Engineer: The target is a FAS1 domain-containing protein: MKVLRRSSIALLAVAALFTLSACSSEEEVAAPVEEAVALGTVVDVAVATPGFETLVAALTAAELVDVLALGGPFTVFAPTDDAFAALPAGVLEQLLLPSNKAALVKILTYHVIPGEIASSAVQDGEVPTAEGQSVTLATMGGVTVNGANVVTADVLADNGVIHAIDAVILPPDVKLSSLAKKQFLMVEAISLSRGGLFLIKLQDRIQR

The starting nanobody, numbered sequentially along its chain, is: EVQLVESGGGLVQAGGSLRLSCVASGITEDLLWMAWYRQPPGNERDWVATIWNQYTNYADSVKGRFTVSRDNAKNTLYLQMNSLEPEDTATYYCWDAMRRIWGQGTLVTVSS

Predicted starting complex, target first:
Amino acid sequence: MKVLRRSSIALLAVAALFTLSACSSEEEVAAPVEEAVALGTVVDVAVATPGFETLVAALTAAELVDVLALGGPFTVFAPTDDAFAALPAGVLEQLLLPSNKAALVKILTYHVIPGEIASSAVQDGEVPTAEGQSVTLATMGGVTVNGANVVTADVLADNGVIHAIDAVILPPDVKLSSLAKKQFLMVEAISLSRGGLFLIKLQDRIQR
Amino acid sequence: EVQLVESGGGLVQAGGSLRLSCVASGITEDLLWMAWYRQPPGNERDWVATIWNQYTNYADSVKGRFTVSRDNAKNTLYLQMNSLEPEDTATYYCWDAMRRIWGQGTLVTVSS
Repeated sequence: MKVLRRSSIALLAVAALFTLSACSSEEEVAAPVEEAVALGTVVDVAVATPGFETLVAALTAAELVDVLALGGPFTVFAPTDDAFAALPAGVLEQLLLPSNKAALVKILTYHVIPGEIASSAVQDGEVPTAEGQSVTLATMGGVTVNGANVVTADVLADNGVIHAIDAVILPPDVKLSSLAKKQFLMVEAISLSRGGLFLIKLQDRIQR
Repeated sequence: EVQLVESGGGLVQAGGSLRLSCVASGITEDLLWMAWYRQPPGNERDWVATIWNQYTNYADSVKGRFTVSRDNAKNTLYLQMNSLEPEDTATYYCWDAMRRIWGQGTLVTVSS
């Protein structure tokens, strides 16, 4: 509720300014400052933006929607649906399983950095993420994060900014091969064992 | 003005334990995104642990030995360090991600 009082002060000042501008102009641009549709959180904007459906599903599975509604401002490097599709076969499906929620949270929080950093304000260097480990930002030839290209920049939200990227970025200690291996073992076990004995043997190997 | 003050550093023998504290002053909201970093002598500042809302994460070198926690009623971030090794010798810094501020650090020296 305290946040609404800040909005009241900003609304008053904006209303005064745009009343004077409206006398000289009838542009709809003035409306976004007075009664503009609230953009919402970075998650709300991702939901409303085509191309982020996989990201939204991943955030939901990780239970990060409400967490990203708290605080800010954030900068989110948001992989597109095509970026998720470029993951090795079966990896995304494995990440979305409840048993892999910790890995999913780790990967997704690696895409979030503190502050509202417009693409024009990006500087070369390392920036800490919500996961804890840093990403490397570079500006040569366009903005990159860990080598992933920003393909759509500066998608604004009320609590931050989204930059769409063309690849899923991974914390240095995450190995997708272990996830693909788990899915391969499960598929192999299902196809081999209709009687159930092989599954017991496979579970012993995984727990080791 | 928001300030972070670390404490609890000191000299400890290998295998020992220390608990670091980081008190935040001037805060009117909860400490949602906090981290510990450390700078070994002559080296760059390395990430140690992060707490974000209910989630924690640790550098591989400290997993199982260090625990980060938070007491919002006291506006305090903690780092419990167990099974300390000489390689843990560093100045430890508290970081508030949302406000992008650092504390001044507390020195930890682990003797062999």

Analyst: All structures and outcomes here are computed, and none has been checked by experiment.

Engineer: The first round is W33F+N53S+R99N. What do those residues touch?

Analyst: In CDR1, Trp33 lies against the target's Phe74, Val112, Ile113, Pro114, Thr129 and Ala130. Asn53 in CDR2 meets target Val67, while Arg99 in CDR3 has no lasting contact. The variant underperforms in silico, with no reliable binding mode. Shrinking the well-packed tryptophan may contribute, but the substitutions can't be separated.

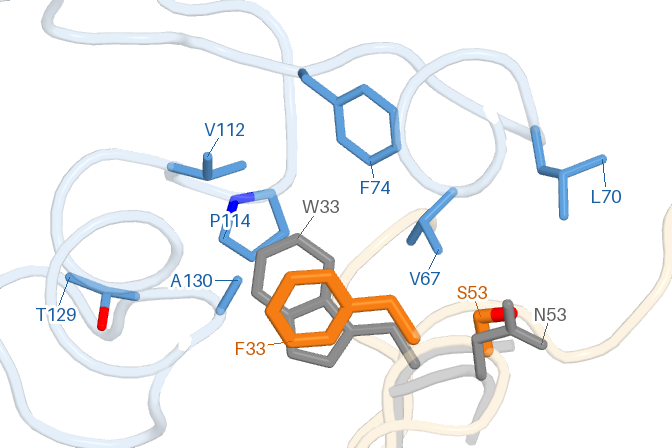
W33F and N53S near target Val67, Phe74 and Pro114, with old side chains gray, new ones orange and target residues blue. Dashes in these pictures mark polar contacts in a single prediction; the text goes by what most predictions agree on, which may be fewer bonds.

Engineer: What about N53G alone, removing the side chain beside target Val67?

Analyst: The modelled interface improves greatly, making this the current lead. Gly53 has no persistent contact, but neighboring Trp52 now reaches target Val112. Perhaps the loop settles better without a polar amide against a hydrophobic helix residue.

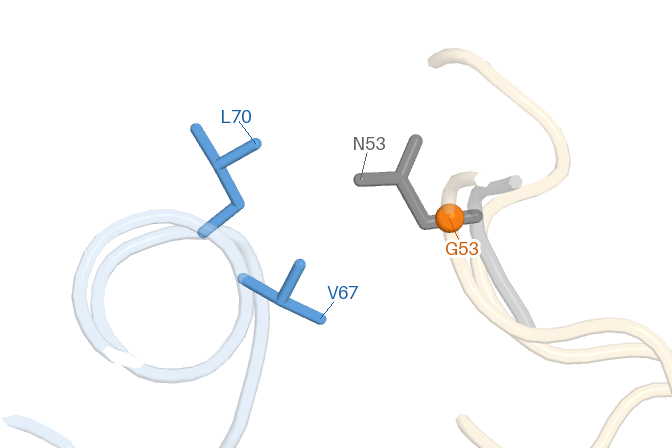
N53G beside target Val67 and Leu70.

Engineer: And N57H+W95F on that lead?

Analyst: Asn57 in CDR2 hydrogen-bonds to the target's Glu131 backbone, and Trp95 in CDR3 rests on target Pro114 and Pro128. The pair is expected to hurt badly. His57 bonds to target Thr109 and touches Val105, Lys106 and Glu131, but the backbone bond is gone. Phe95 seems too small to reach the prolines. Either loss could matter.

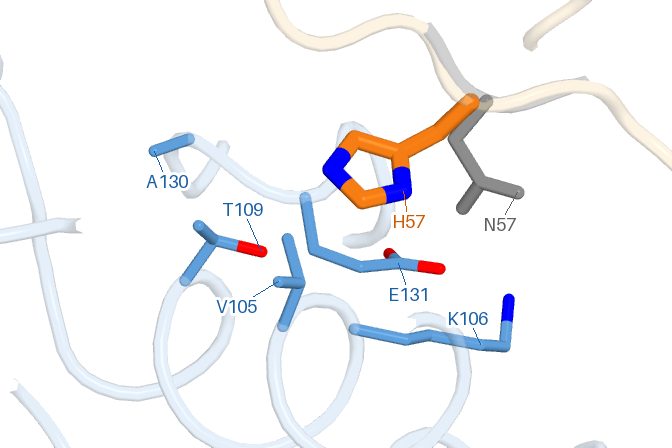
N57H among target Val105, Lys106, Thr109 and Glu131.

Engineer: How does W33F+R100N fare?

Analyst: Trp33 covers the patch around target Val112, and Arg100 in CDR3 hydrogen-bonds to the backbone of target Pro114. The calculation strongly disfavors this variant. Phe33 keeps only target Phe74, Pro114 and Ala130, and Asn100 disengages. The binder's Tyr55 also loses its backbone bonds to target Ala62 and Glu63, suggesting a wider shift in the fit.

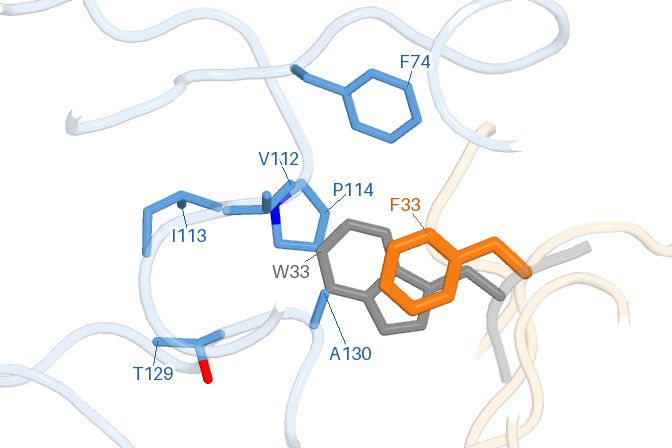
W33F against target Phe74, Val112, Pro114 and Ala130.

Engineer: Next is T50V+N57V+R100Y.

Analyst: Thr50 in CDR2 grazes target Ala130, Glu131 and Gly132, while Asn57 and Arg100 make their backbone bonds. This is expected to be a much weaker binder, and it finds no dependable placement. Valine can't reproduce Asn57's side-chain bonding, which is one possible cause.

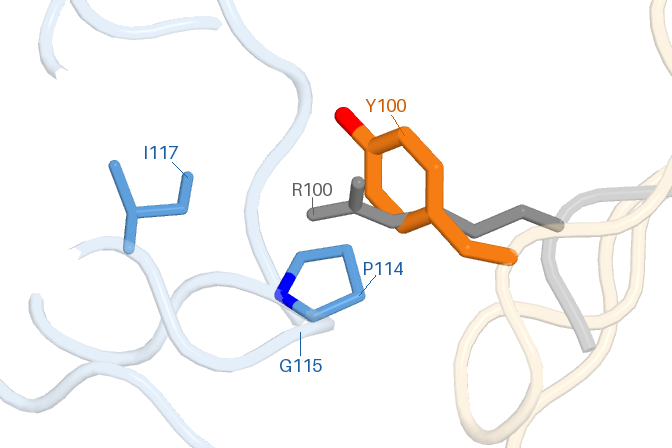
R100Y near target Pro114, Gly115 and Ile117.

Engineer: What happens with W33H+T50R+R100A?

Analyst: These replace Trp33 on its largely hydrophobic patch, Thr50 beside target Ala130, and Arg100 at the target's Pro114 backbone. The design underperforms severely in silico, leaving its contacts uncertain. Histidine offers less nonpolar surface, and arginine may crowd the space threonine occupied.

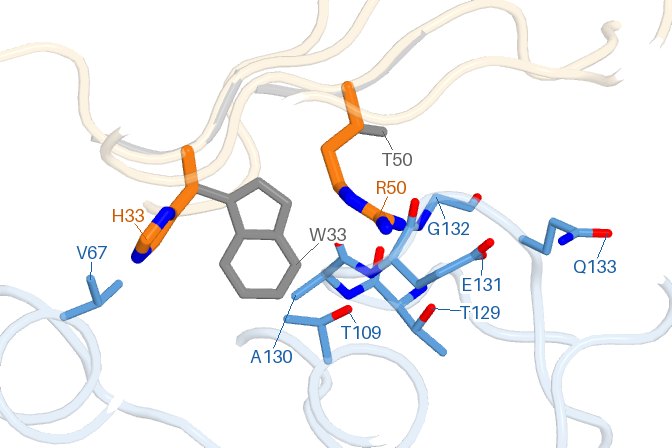
W33H and T50R, overlaid on the earlier design's pose, near target Thr129, Ala130 and Gly132.

Engineer: And L32F+W52F?

Analyst: Leu32 in CDR1 touches target Leu70. Trp52 sits against target Val67, Leu68, Phe74, Thr109, Val112 and Ala130. The pair is strongly favored by the calculation and becomes the current lead. Phe32 meets target Val67, Gly71 and Phe74, Phe52 keeps the old partners except Val112, and binder Ala97 gains target Pro114. The rings plausibly cover this hydrophobic surface better together, though neither can be credited alone.

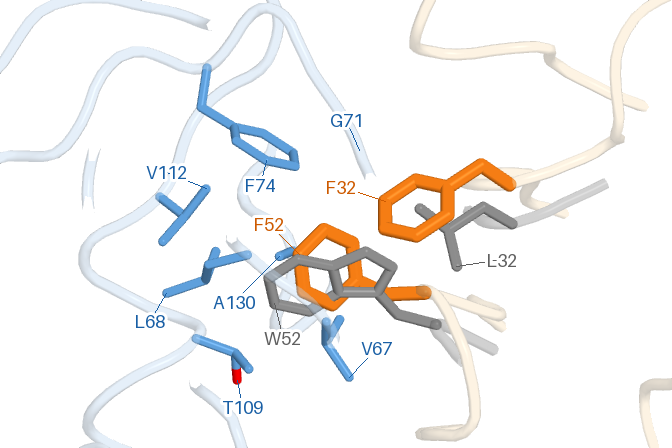
L32F and W52F around target Val67, Leu68, Gly71 and Phe74.

Engineer: What does F52V do from there?

Analyst: Phe52 spans the target from Val67 and Leu68 across Phe74 and Thr109 to Ala130. With valine, the modelled interface deteriorates sharply. Only the Ala130 contact survives, and binder Tyr55 shifts, losing its backbone bonds. This single substitution suggests that being hydrophobic isn't enough: the side chain must be large enough to fill the site.

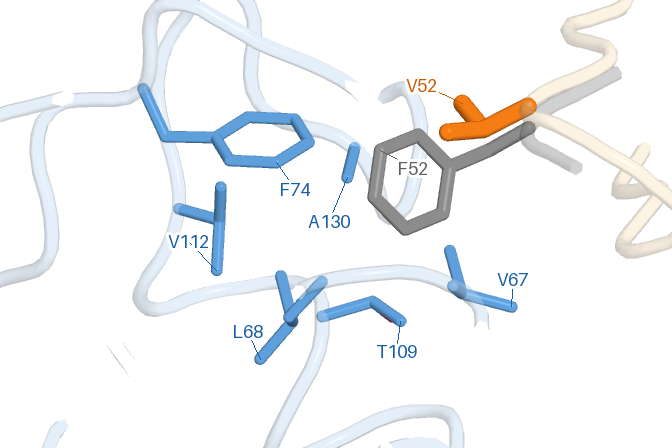
F52V facing target Val67, Leu68, Phe74 and Ala130.

Engineer: How about F52H+N57Q?

Analyst: Phe52 fills that site, and Asn57 now bonds to both the backbone and side chain of target Glu131. The calculation heavily disfavors the pair and gives no trustworthy pose. Histidine may be too polar, or glutamine too long for the same bonding geometry.

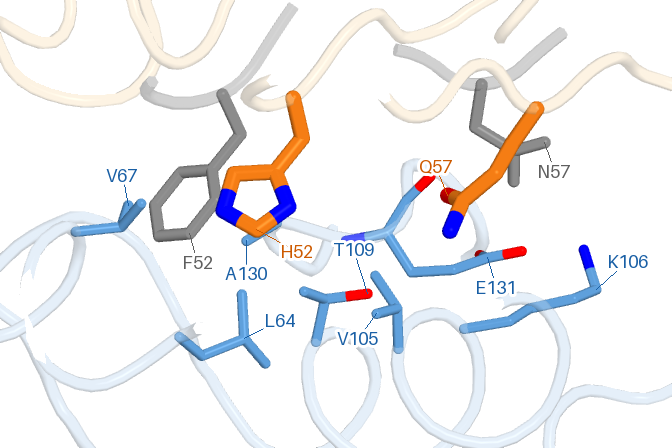
F52H and N57Q near target Val67, Thr109 and Glu131.

Engineer: Then F32W+Y55W+N57L?

Analyst: Phe32 touches target Val67, Gly71 and Phe74, and Asn57 holds target Glu131. Tyr55 in CDR2 bonds to the target's Ala62 and Glu63 backbone while leaning on Leu64, Val67 and Val105. The combination is expected to hurt. Trp32 keeps the same partners, Trp55 packs without the bonds, and Leu57 makes only glancing contact. Binder Tyr37 and Gln54 gain backbone bonds, apparently without compensating.

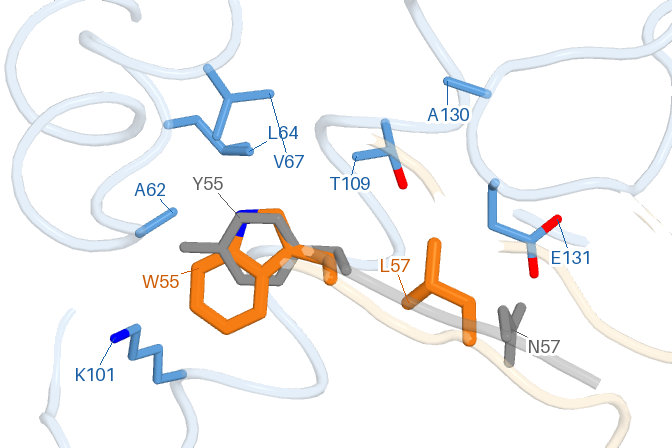
Y55W and N57L near target Ala62, Leu64, Lys101 and Glu131.

Engineer: What about Y55L+N57D+R100F?

Analyst: All the old residues bond to target backbone: Tyr55 at Ala62 and Glu63, Asn57 at Glu131, and Arg100 at Pro114. The result is expected to be a far weaker binder. Leu55 hardly engages, while Phe100 rests on target Pro114 and Gly115. Asp57 forms a salt bridge with target Lys106 but sits near negatively charged Glu131. Repulsion and lost bonds probably outweigh the gains.

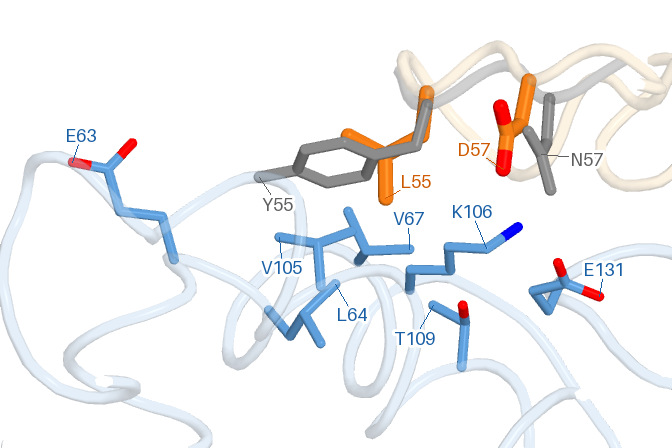
Y55L and N57D near target Leu64, Lys106 and Glu131.

Engineer: And F32Y+Y55V+A97S?

Analyst: Phe32 lies by target Val67 and Gly71, Tyr55 makes its backbone bonds, and Ala97 in CDR3 touches target Pro114. Performance in silico is essentially unchanged, so the current lead stays. Val55 retains only target Val105, and Ser97 just brushes Pro114. Tyr32 adds a bond to the target's Val67 backbone, which may offset those losses. Tyr55 therefore looks replaceable in some settings.

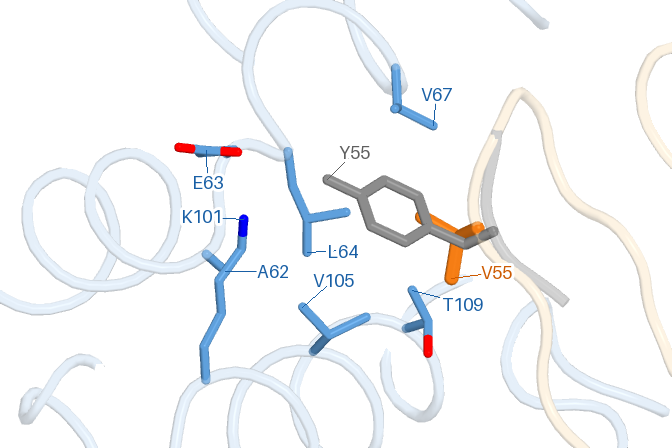
Y55V near target Ala62, Glu63, Leu64 and Val105.

Engineer: How does T50Q+Y55N compare?

Analyst: Thr50 skims target Ala130 and Gly132, and Tyr55 bonds and packs around target Leu64. The modelled interface deteriorates markedly. Gln50 gains backbone bonds to target Thr129 and Ala130, while Asn55 keeps only Val105. Val55 had similarly sparse contact without an overall penalty, so the contacts don't fully explain this.

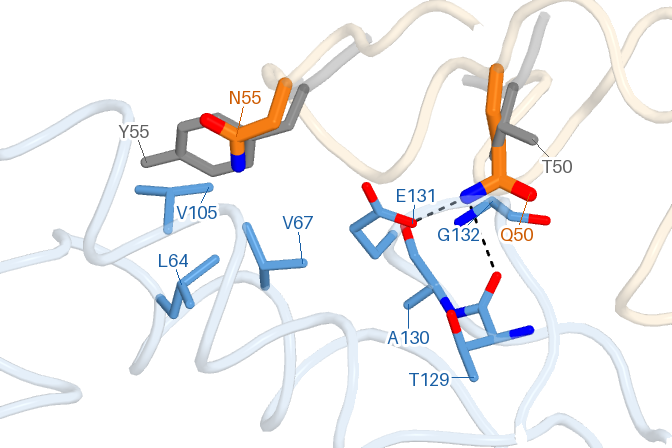
T50Q and Y55N near target Val105, Thr129 and Ala130.

Engineer: What about F52L+N57D?

Analyst: Phe52 occupies the hydrophobic site by target Phe74, and Asn57 bonds to target Glu131. This is expected to hurt greatly, and no convincing complex emerges. Losing the flat ring and placing an acid near glutamate are both plausible causes.

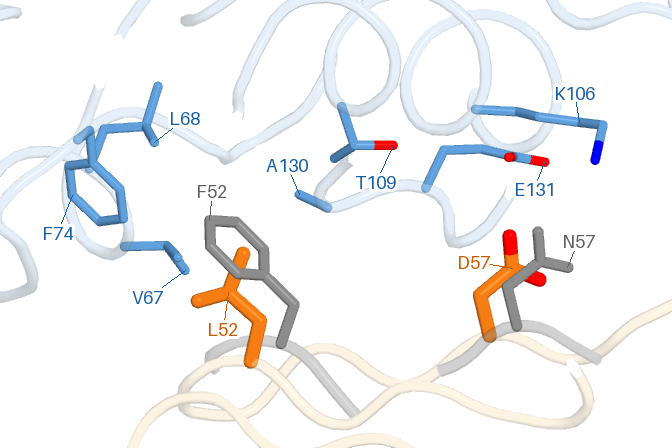
F52L and N57D near target Phe74, Lys106 and Glu131.

Engineer: And E29R+G53F+R100Q?

Analyst: Glu29 in CDR1 has no stable contact, Gly53 grazes target Val67, and Arg100 bonds to the target's Pro114 backbone. The variant outperforms the current lead in silico and replaces it. Phe53 lies against target Val67 and Gly71, Arg29 stays unengaged, and Gln100 gives up the bond. Binder Phe32 and Tyr55 lose target Val67, while framework Lys63 gains a salt bridge to target Asp173. Phe53 may suit the nonpolar surface that asparagine didn't, though its effect isn't isolated.

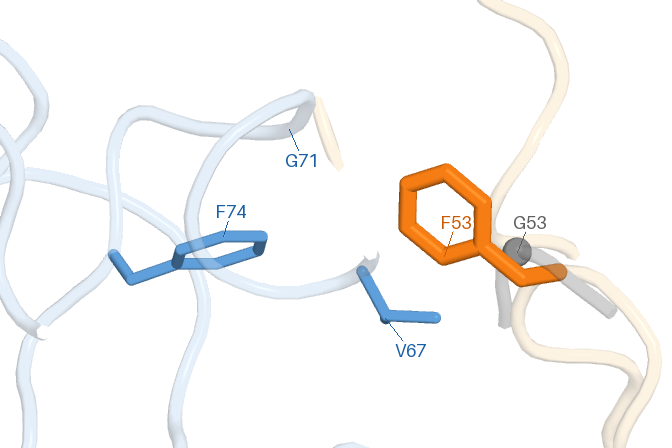
G53F beside target Val67, Gly71 and Phe74.

Engineer: Which design is best overall?

Analyst: That one, carrying E29R+L32F+W52F+N53F+R100Q relative to the start. It is expected to be a much stronger binder, and its modelled pose is confident: EVQLVESGGGLVQAGGSLRLSCVASGITRDLFWMAWYRQPPGNERDWVATIFFQYTNYADSVKGRFTVSRDNAKNTLYLQMNSLEPEDTATYYCWDAMRQIWGQGTLVTVSS

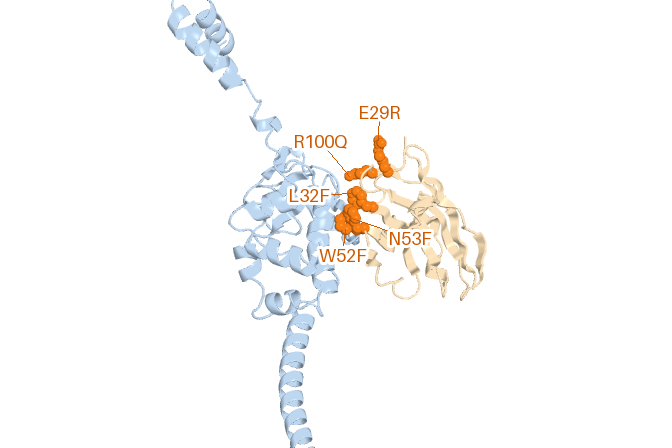
The final complex, with the target pale blue, the binder pale orange and side chains that differ from the start as orange spheres.

Engineer: So what does this target want from a binder?

Analyst: The predictions favor aromatic coverage of the target surface around Val67, Gly71, Phe74 and Ala130, supplied by binder Phe32, Phe52 and Phe53, with Trp33 extending to target Pro114. Binder Trp47 and Trp95 pack near target Gly132 and Pro128. For polar contacts, they favor Asn57 at target Glu131 and Tyr55 at the Ala62 and Glu63 backbone, although Tyr55 can be traded and Arg100's bond appears dispensable.

The clearest thing to avoid is a small side chain at binder position 52. The predictions also discourage shrinking Trp33 or Trp95, enlarging Thr50, and replacing Asn57, including with an acid, though those lessons rest on combined substitutions.